The target is bacterial dTDP-4-dehydrorhamnose 3,5-epimerase.

Target sequence: MKFHETNLNDAWLIELEPRGDDRGHFARTMCRDEFAEHGLIADFKQQNMSFSAQRGTLRGLHYQRPPHAEAKLVRCLRGAIVDVIVDVRRDSSTYLQHQLFELTDSNRQQLYVPPGFAHSFLTLTDDVEVSYLVSESYCPDAEDGLRYSDTALGISWPVPITVLSEKDANWPLIDERTQPLF

Starting minibinder sequence: NRREERKRDIIERMEHLKENFIENVEGTLEEIYKAIASGKADPKKIERLIEALERIAKNFMTYWGRLLEELLQ

In silico complex, binder last:
């Protein structure tokens, strides 16, 4: 795997290195030793999959508060997404900065999202499958989020949003909060 | 043909990204103008809005530029 730094501290874009022959290709998508060499969390407790039928489905932005903060390893198995992450660590030099990543079933990229990042994706095609590993179990009491349309973030979405949960539409705005985000 | 469909899809995404970028810039500038016009300018709020404007521009140039590179391949 090739590890590329992003514009956001501690977040990594990981390029797969497929090996192929006439039958197709094989690629390692997670390796404990390679993650450890880059200082990444490699102890993932859950593996999840989502399916989204409609182009323009938005999920996020989500994170979990300490002590249930999680790292994620995100890959698009079928179709294409734009993945958007936001650094919510108030002491980070990249606090409230975001970056957009195109993850597809063909571009051989996956995203390592460290603890203290809000995470989202928007589907660019119909029939999208996303796989992600998480370092902490889902904890509803620790769940928090950012609103996709918050002007404090200024996220530019590349396709119209056609499906959005009530919960994801109504996360509190950053300016409405009296507590630190993370 | 699939190559031409892919190029049209990339162009469509670049156009929508541009439209959303313009809306975000105009919205952020409107917030700055309102804060100034109120006569109760909070320097920290204006600073945060300027930083948001910088982030909007940086992320647009980065992602739109990658789409352009893909289109030219």
């Amino acid at each position: 795997m090739k590890f590329h730094e992003t514009n956001l501290n501690d977040a990594w874009l990981i390029e797969l290195e497929p090996r192929g022959d006439d039958r197709g290709h094989f690629a390692r998508t997670m390796c404990r030793d390679e993650f450890a060499e880059h200082g990444l969390i490699a102890d993932f407790k859950q593996q999840n999959m989502s399916f989204s039928a409609q182009r323009g489905t938005l999920r996020g932005l989500h994170y979990q508060r300490p002590p249930h903060a999680e790292a994620k390893l995100v890959r698009c198995l079928r179709g294409a997404i734009v993945d958007v992450i936001v650094d919510v660590r108030r002491d980070s030099s990249t606090y409230l900065q975001h970056q957009l990543f195109e993850l597809t079933d063909s571009n051989r990229q996956q995203l390592y999202v460290p603890p203290g990042f809000a995470h989202s994706f928007l589907t660019l095609t119909d029939d999208v499958e996303v796989s992600y590993l998480v370092s902490e179990s889902y904890c509803p009491d620790a769940e928090d989020g950012l609103r996709y349309s918050d002007t404090a973030l200024g996220i530019s979405w590349p396709v119209p949003i056609t499906v959005l949960s009530e919960k994801d539409a109504n996360w509190p705005l950053i300016d409405e909060r009296t507590q630190p985000l993370f | 043909n699939r190559r031409e469909e892919r190029k049209r899809d990339i162009i469509e995404r670049m156009e929508h990204l541009k439209e959303n970028f313009i809306e975000n810039v105009e919205g952020t500038l409107e917030e700055i103008y309102k804060a100034i016009a109120s006569g109760k300018a909070d320097p920290k709020k204006i600073e945060r809005l300027i930083e948001a404007l910088e982030r909007i521009a940086k992320n647009f140039m980065t992602y739109w530029g990658r789409l352009l590179e893909e289109l030219l391949q």

Every structure and change in binding described here is a computational prediction, not an experimental observation.

The first design makes the edit N59E. The binder's Asn59, on helix 2, rests against the target's His98 and hydrogen bonds to both its side chain and its backbone. The predicted verdict is detrimental, and the starting design remains the current lead. The variant cannot be placed reliably on the target. Glutamate is longer, charged and normally unable to donate a hydrogen bond, so it probably fits His98 poorly.

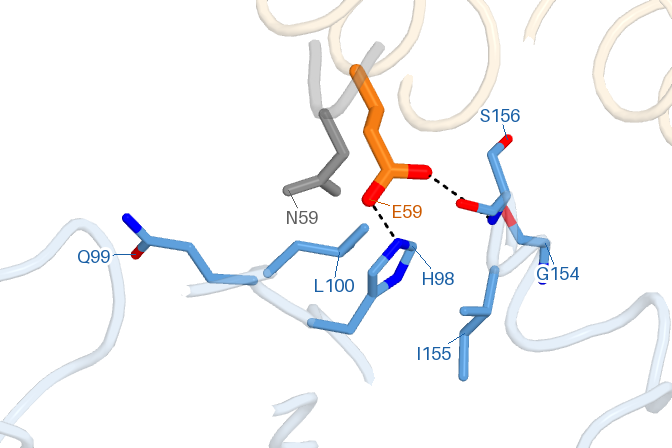
N59E near the target's His98, Gln99 and Leu100, with the old side chain gray, the new one orange and target residues blue. These views use one predicted model apiece and draw its polar contacts as dashes; the text counts only contacts that most of the models share.

R13H changes an arginine on helix 1 that forms a salt bridge with the target's Glu102 and lies against its Leu124 and Val159. The model expects binding to fall sharply, and it finds no convincing complex. Histidine, shorter and mostly neutral, likely gives up both the charge pairing and the reach across the hydrophobic residues.

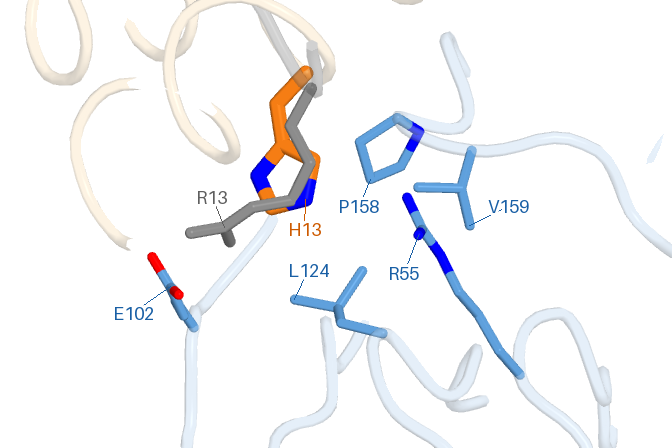
R13H with the target's Glu102, Leu124, Pro158 and Val159.

K58H replaces a helix 2 lysine that only grazes the target's Asn7 and Gln97. Relative to the current lead, this is predicted to be a poorer binder, with an uncertain position on the target. Such light contacts do not explain the loss, although lysine's charge or flexibility may matter.

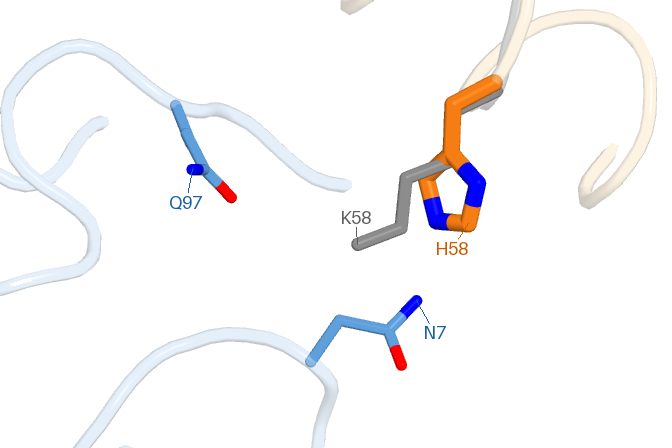
K58H with the target's Asn7 and Gln97.

F21Y adds a hydroxyl to a helix 1 ring that brushes the target's Ser156. Predicted binding moves downward. No dependable structure emerges, and the original contact offers little clue as to why.

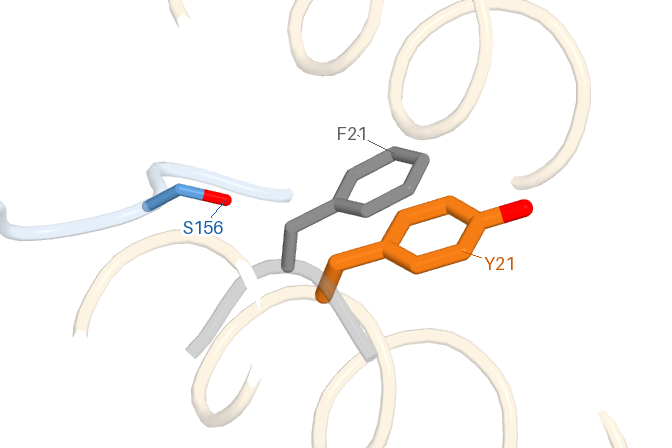
F21Y with the target's Ser156.

A52I enlarges a helix 2 alanine that scarcely reaches the target's Thr151 and Ala152. The computed verdict is strongly beneficial, and this design becomes the current lead. Ile52 sits against Ala152, suggesting that the branched hydrophobic side chain fills space that alanine leaves empty. The gain comes even though the binder's His16 and Arg55 lose hydrogen bonds to the backbone of the target's Val159 and Leu96, respectively, and its Asn24 stops packing against Gly154.

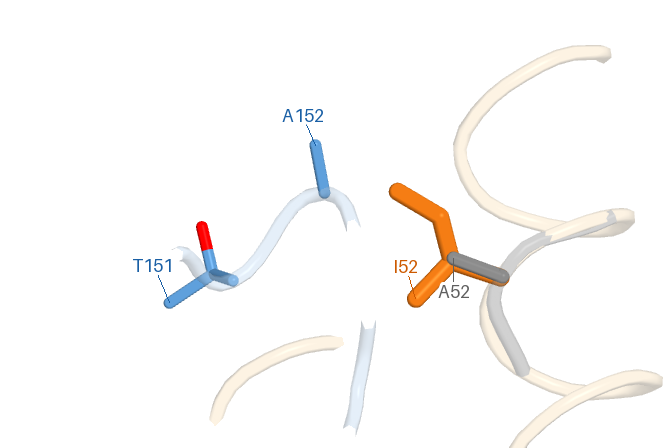
A52I with the target's Thr151 and Ala152.

H16Y alters a helix 1 histidine lying along the target's Pro158, Val159 and Pro160. The model expects a steep drop in binding and cannot settle on a bound arrangement. Aromatic rings often pair well with proline, but tyrosine may be too long for this spot.

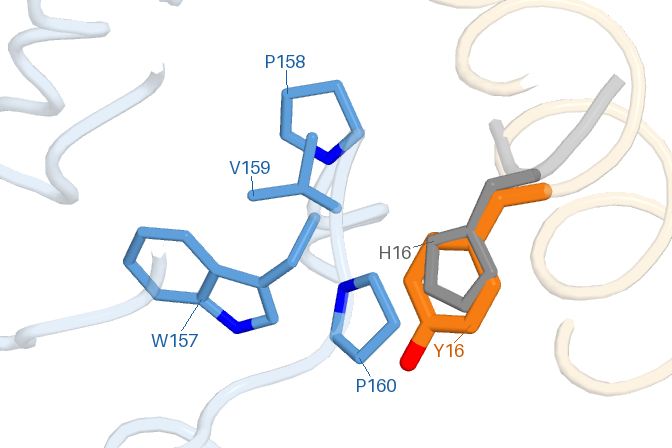
H16Y with the target's Trp157, Pro158, Val159 and Pro160.

The next design is E12Q+I52A+K58D. The binder's Glu12 is in marginal contact with the target's Arg55, Ile52 meets Ala152, and Lys58 now leans on Asn7. Together the edits make a far poorer predicted binder than the current lead, with no trustworthy complex. Undoing the helpful isoleucine is a likely contributor, but removing one charge and reversing another could also count.

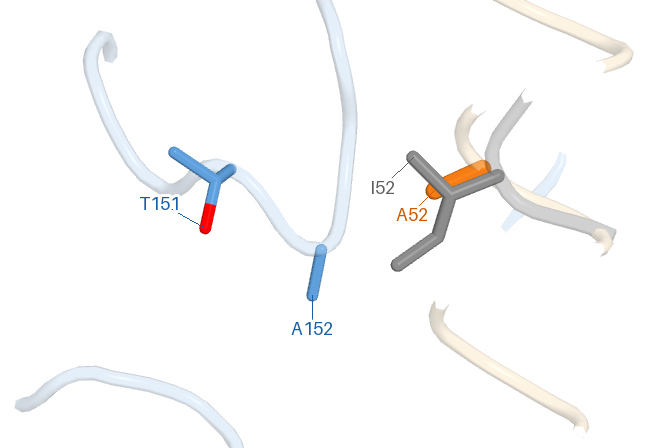
I52A with the target's Thr151 and Ala152.

N20F replaces a helix 1 asparagine that contacts the target's Ser156 and hydrogen bonds to the backbone of Trp157. Predicted binding heads sharply downward, and the binder's placement is unresolved. A phenyl ring cannot make that hydrogen bond and may crowd the loop.

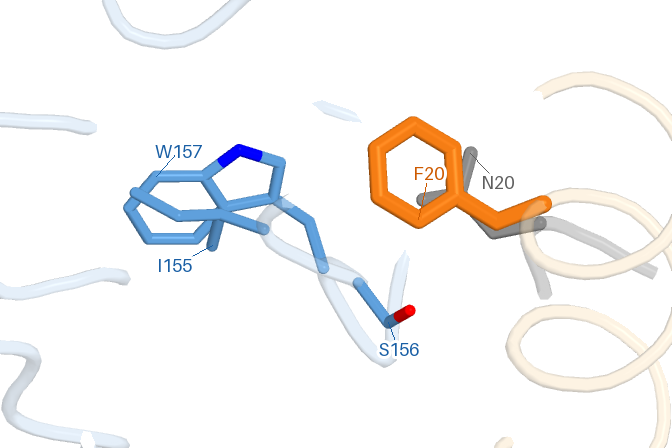
N20F with the target's Ile155, Ser156 and Trp157.

H16R+F21K+R55K changes the histidine beside the target's Pro158 to Pro160, the phenylalanine near Ser156, and the binder's Arg55, which lies across Leu96 and Gln97 and hydrogen bonds to the backbone of Ala152. The computed verdict is strongly detrimental, with no reliable structure to inspect. Two rings give way to flexible cations, and lysine has less hydrogen-bonding capacity than arginine, but the blame cannot be divided among them.

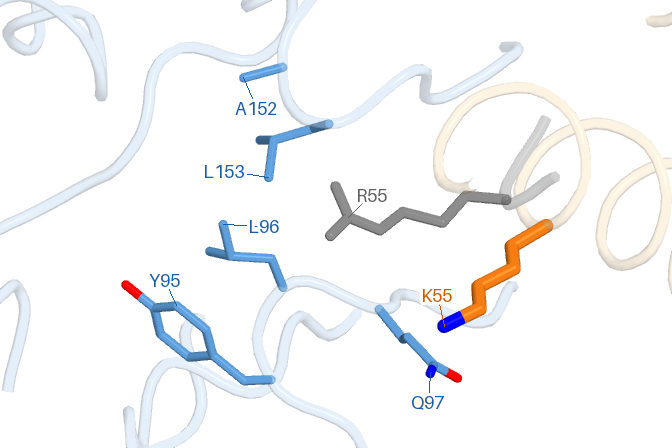
R55K, laid onto the earlier design's pose, with the target's Leu96, Gln97 and Ala152.

N24G+R55H+E70D edits the binder's Arg55 again, along with Asn24, which hydrogen bonds to the target's Ser156 and the backbone of Ile155, and Glu70, which sits near the like-charged Glu102. The model expects binding to fall. Gly24 makes no lasting contact. His55 packs against and hydrogen bonds to Gln97 but misses Leu96 and Ala152, while Asp70 leaves the repulsion in place. The binder's Tyr63 gains a hydrogen bond to Glu102, apparently too little to compensate. No single edit can be held responsible.

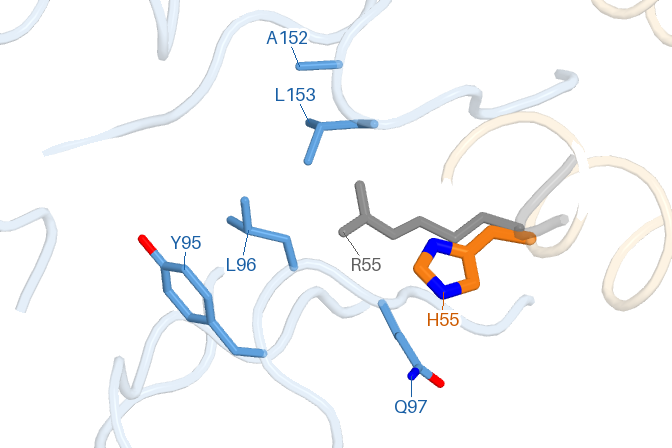
R55H with the target's Leu96, Gln97 and Ala152.

N59L returns to the asparagine that hydrogen bonds to the target's His98 and, in the current lead, also touches Leu100. The edit makes a much poorer predicted binder, whose docking is uncertain. Leucine is close to asparagine in size but has no polar group, which suggests that hydrogen bonding matters more here than hydrophobic contact.

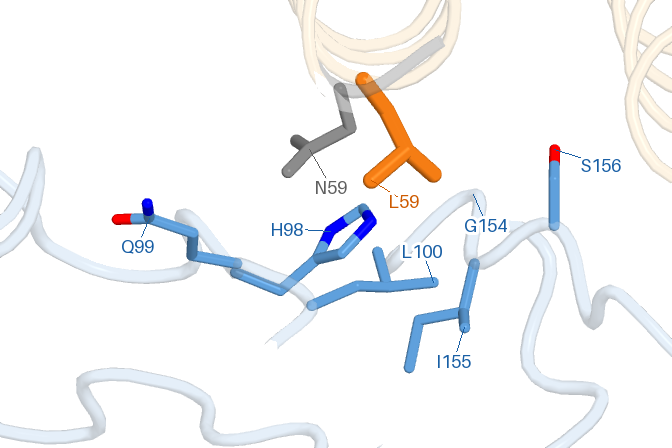
N59L, laid onto the earlier design's pose, with the target's His98, Gln99 and Leu100.

E12D shortens the helix 1 glutamate that just reaches the target's Arg55. Predicted binding moves in neither direction, and the current lead stays. Asp12 keeps the charge but has no persistent partner, so the original contact probably contributes little.

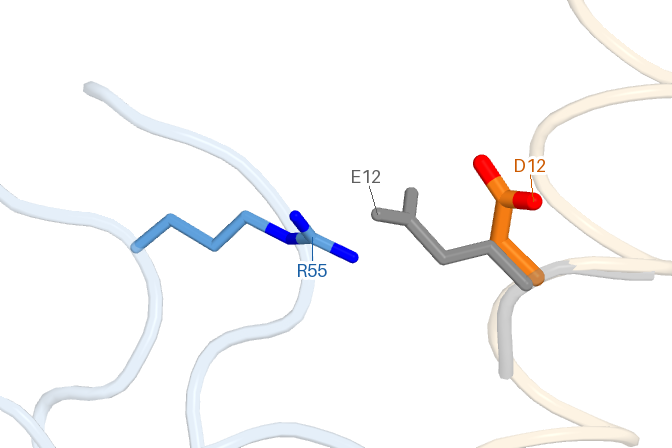
E12D with the target's Arg55.

L17T replaces a helix 1 leucine resting on the target's Ser156 and Pro158. The predicted verdict is beneficial, and this design becomes the current lead, carrying A52I with it. Thr17 only skims Ser156, Trp157 and Pro158, but other binder residues engage: Arg13 reaches Pro158, the backbone of Phe21 hydrogen bonds to Ser156, and Asn24 again meets Gly154. Asn59 loses touch with Leu100. The smaller side chain may let helix 1 settle more snugly against the loop.

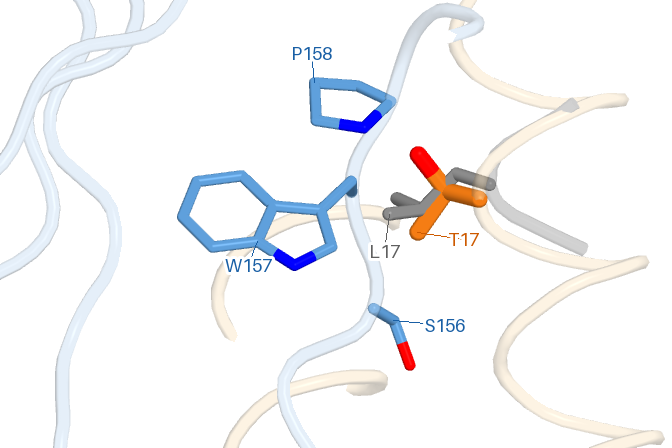
L17T with the target's Ser156, Trp157 and Pro158.

I52M swaps the isoleucine against the target's Ala152 for an unbranched side chain. The model expects binding to weaken. Met52 still contacts Ala152, but the binder's Arg55 comes away from Leu96. Hydrophobicity alone seems insufficient, and isoleucine's compact, stiffer shape may better support the neighboring contacts.

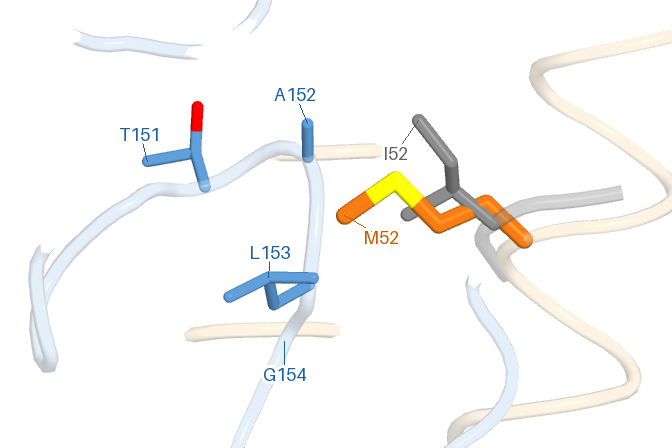
I52M with the target's Thr151, Ala152, Leu153 and Gly154.

N1S+T28V+N59S changes two binder residues with no regular target contact, one at the N-terminus and one on helix 1, plus Asn59, which touches the target's His98 and hydrogen bonds to its backbone. This is predicted to be a better binder than the current lead, and all three edits are kept. Ser1 and Val28 remain out of steady contact. Ser59 keeps asparagine's contacts and adds hydrogen bonds to Gln97 and the His98 side chain. The binder's Arg55 regains its bond to the Leu96 backbone and Thr62 bonds to Asn7, though Arg66 loses its packing and salt bridge with Glu102. A small polar residue at position 59 is a plausible explanation, consistent with the glutamate and leucine results, but serine is not tested alone.

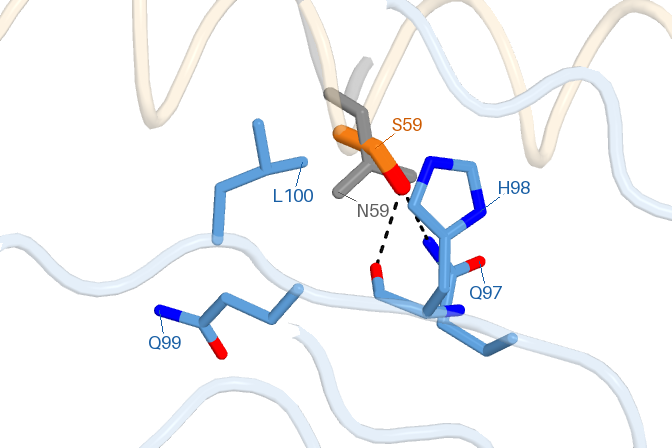
N59S with the target's Gln97, His98, Gln99 and Leu100.

That design is the best overall. It carries N1S+L17T+T28V+A52I+N59S, has a confidently modelled interface, and is predicted to bind far better than the starting design.

Final sequence: SRREERKRDIIERMEHTKENFIENVEGVLEEIYKAIASGKADPKKIERLIEILERIAKSFMTYWGRLLEELLQ

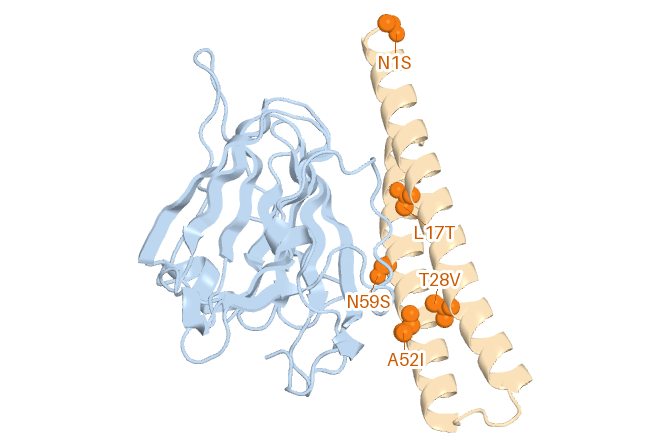
The whole final complex, with the target pale blue, the binder pale orange and side chains that differ from the start as orange spheres.

The predictions favor a binder that covers both the target's loop from Ala152 to Pro160 and its strand from Leu96 to Glu102. On binder helix 1, they favor a long cation, Arg13, for Glu102 and a compact ring, His16, beside the prolines. Asn20 and Asn24 supply hydrogen bonds to the loop backbone, threonine does better than leucine at position 17, and Phe21 is best retained.

On helix 2, they favor branched, hydrophobic Ile52 against Ala152, Arg55 reaching the backbone of Leu96 and Ala152, Lys58 beside Asn7, and a small hydrogen-bonding residue such as Ser59 at His98. Ile56 against Gly154 and Tyr63 over Val82, Leu100 and Pro158 complete the packing, though neither is varied. Binder Glu70 still faces Glu102, and the effect of removing that like charge is untested.

The predictions argue against larger aromatics at binder positions 16 and 20, histidine at 13 or 58, alanine or methionine at 52, and glutamate or leucine at 59. Light contact does not make a position safe to edit: position 12 tolerates a conservative change, but 21 and 58 are sensitive.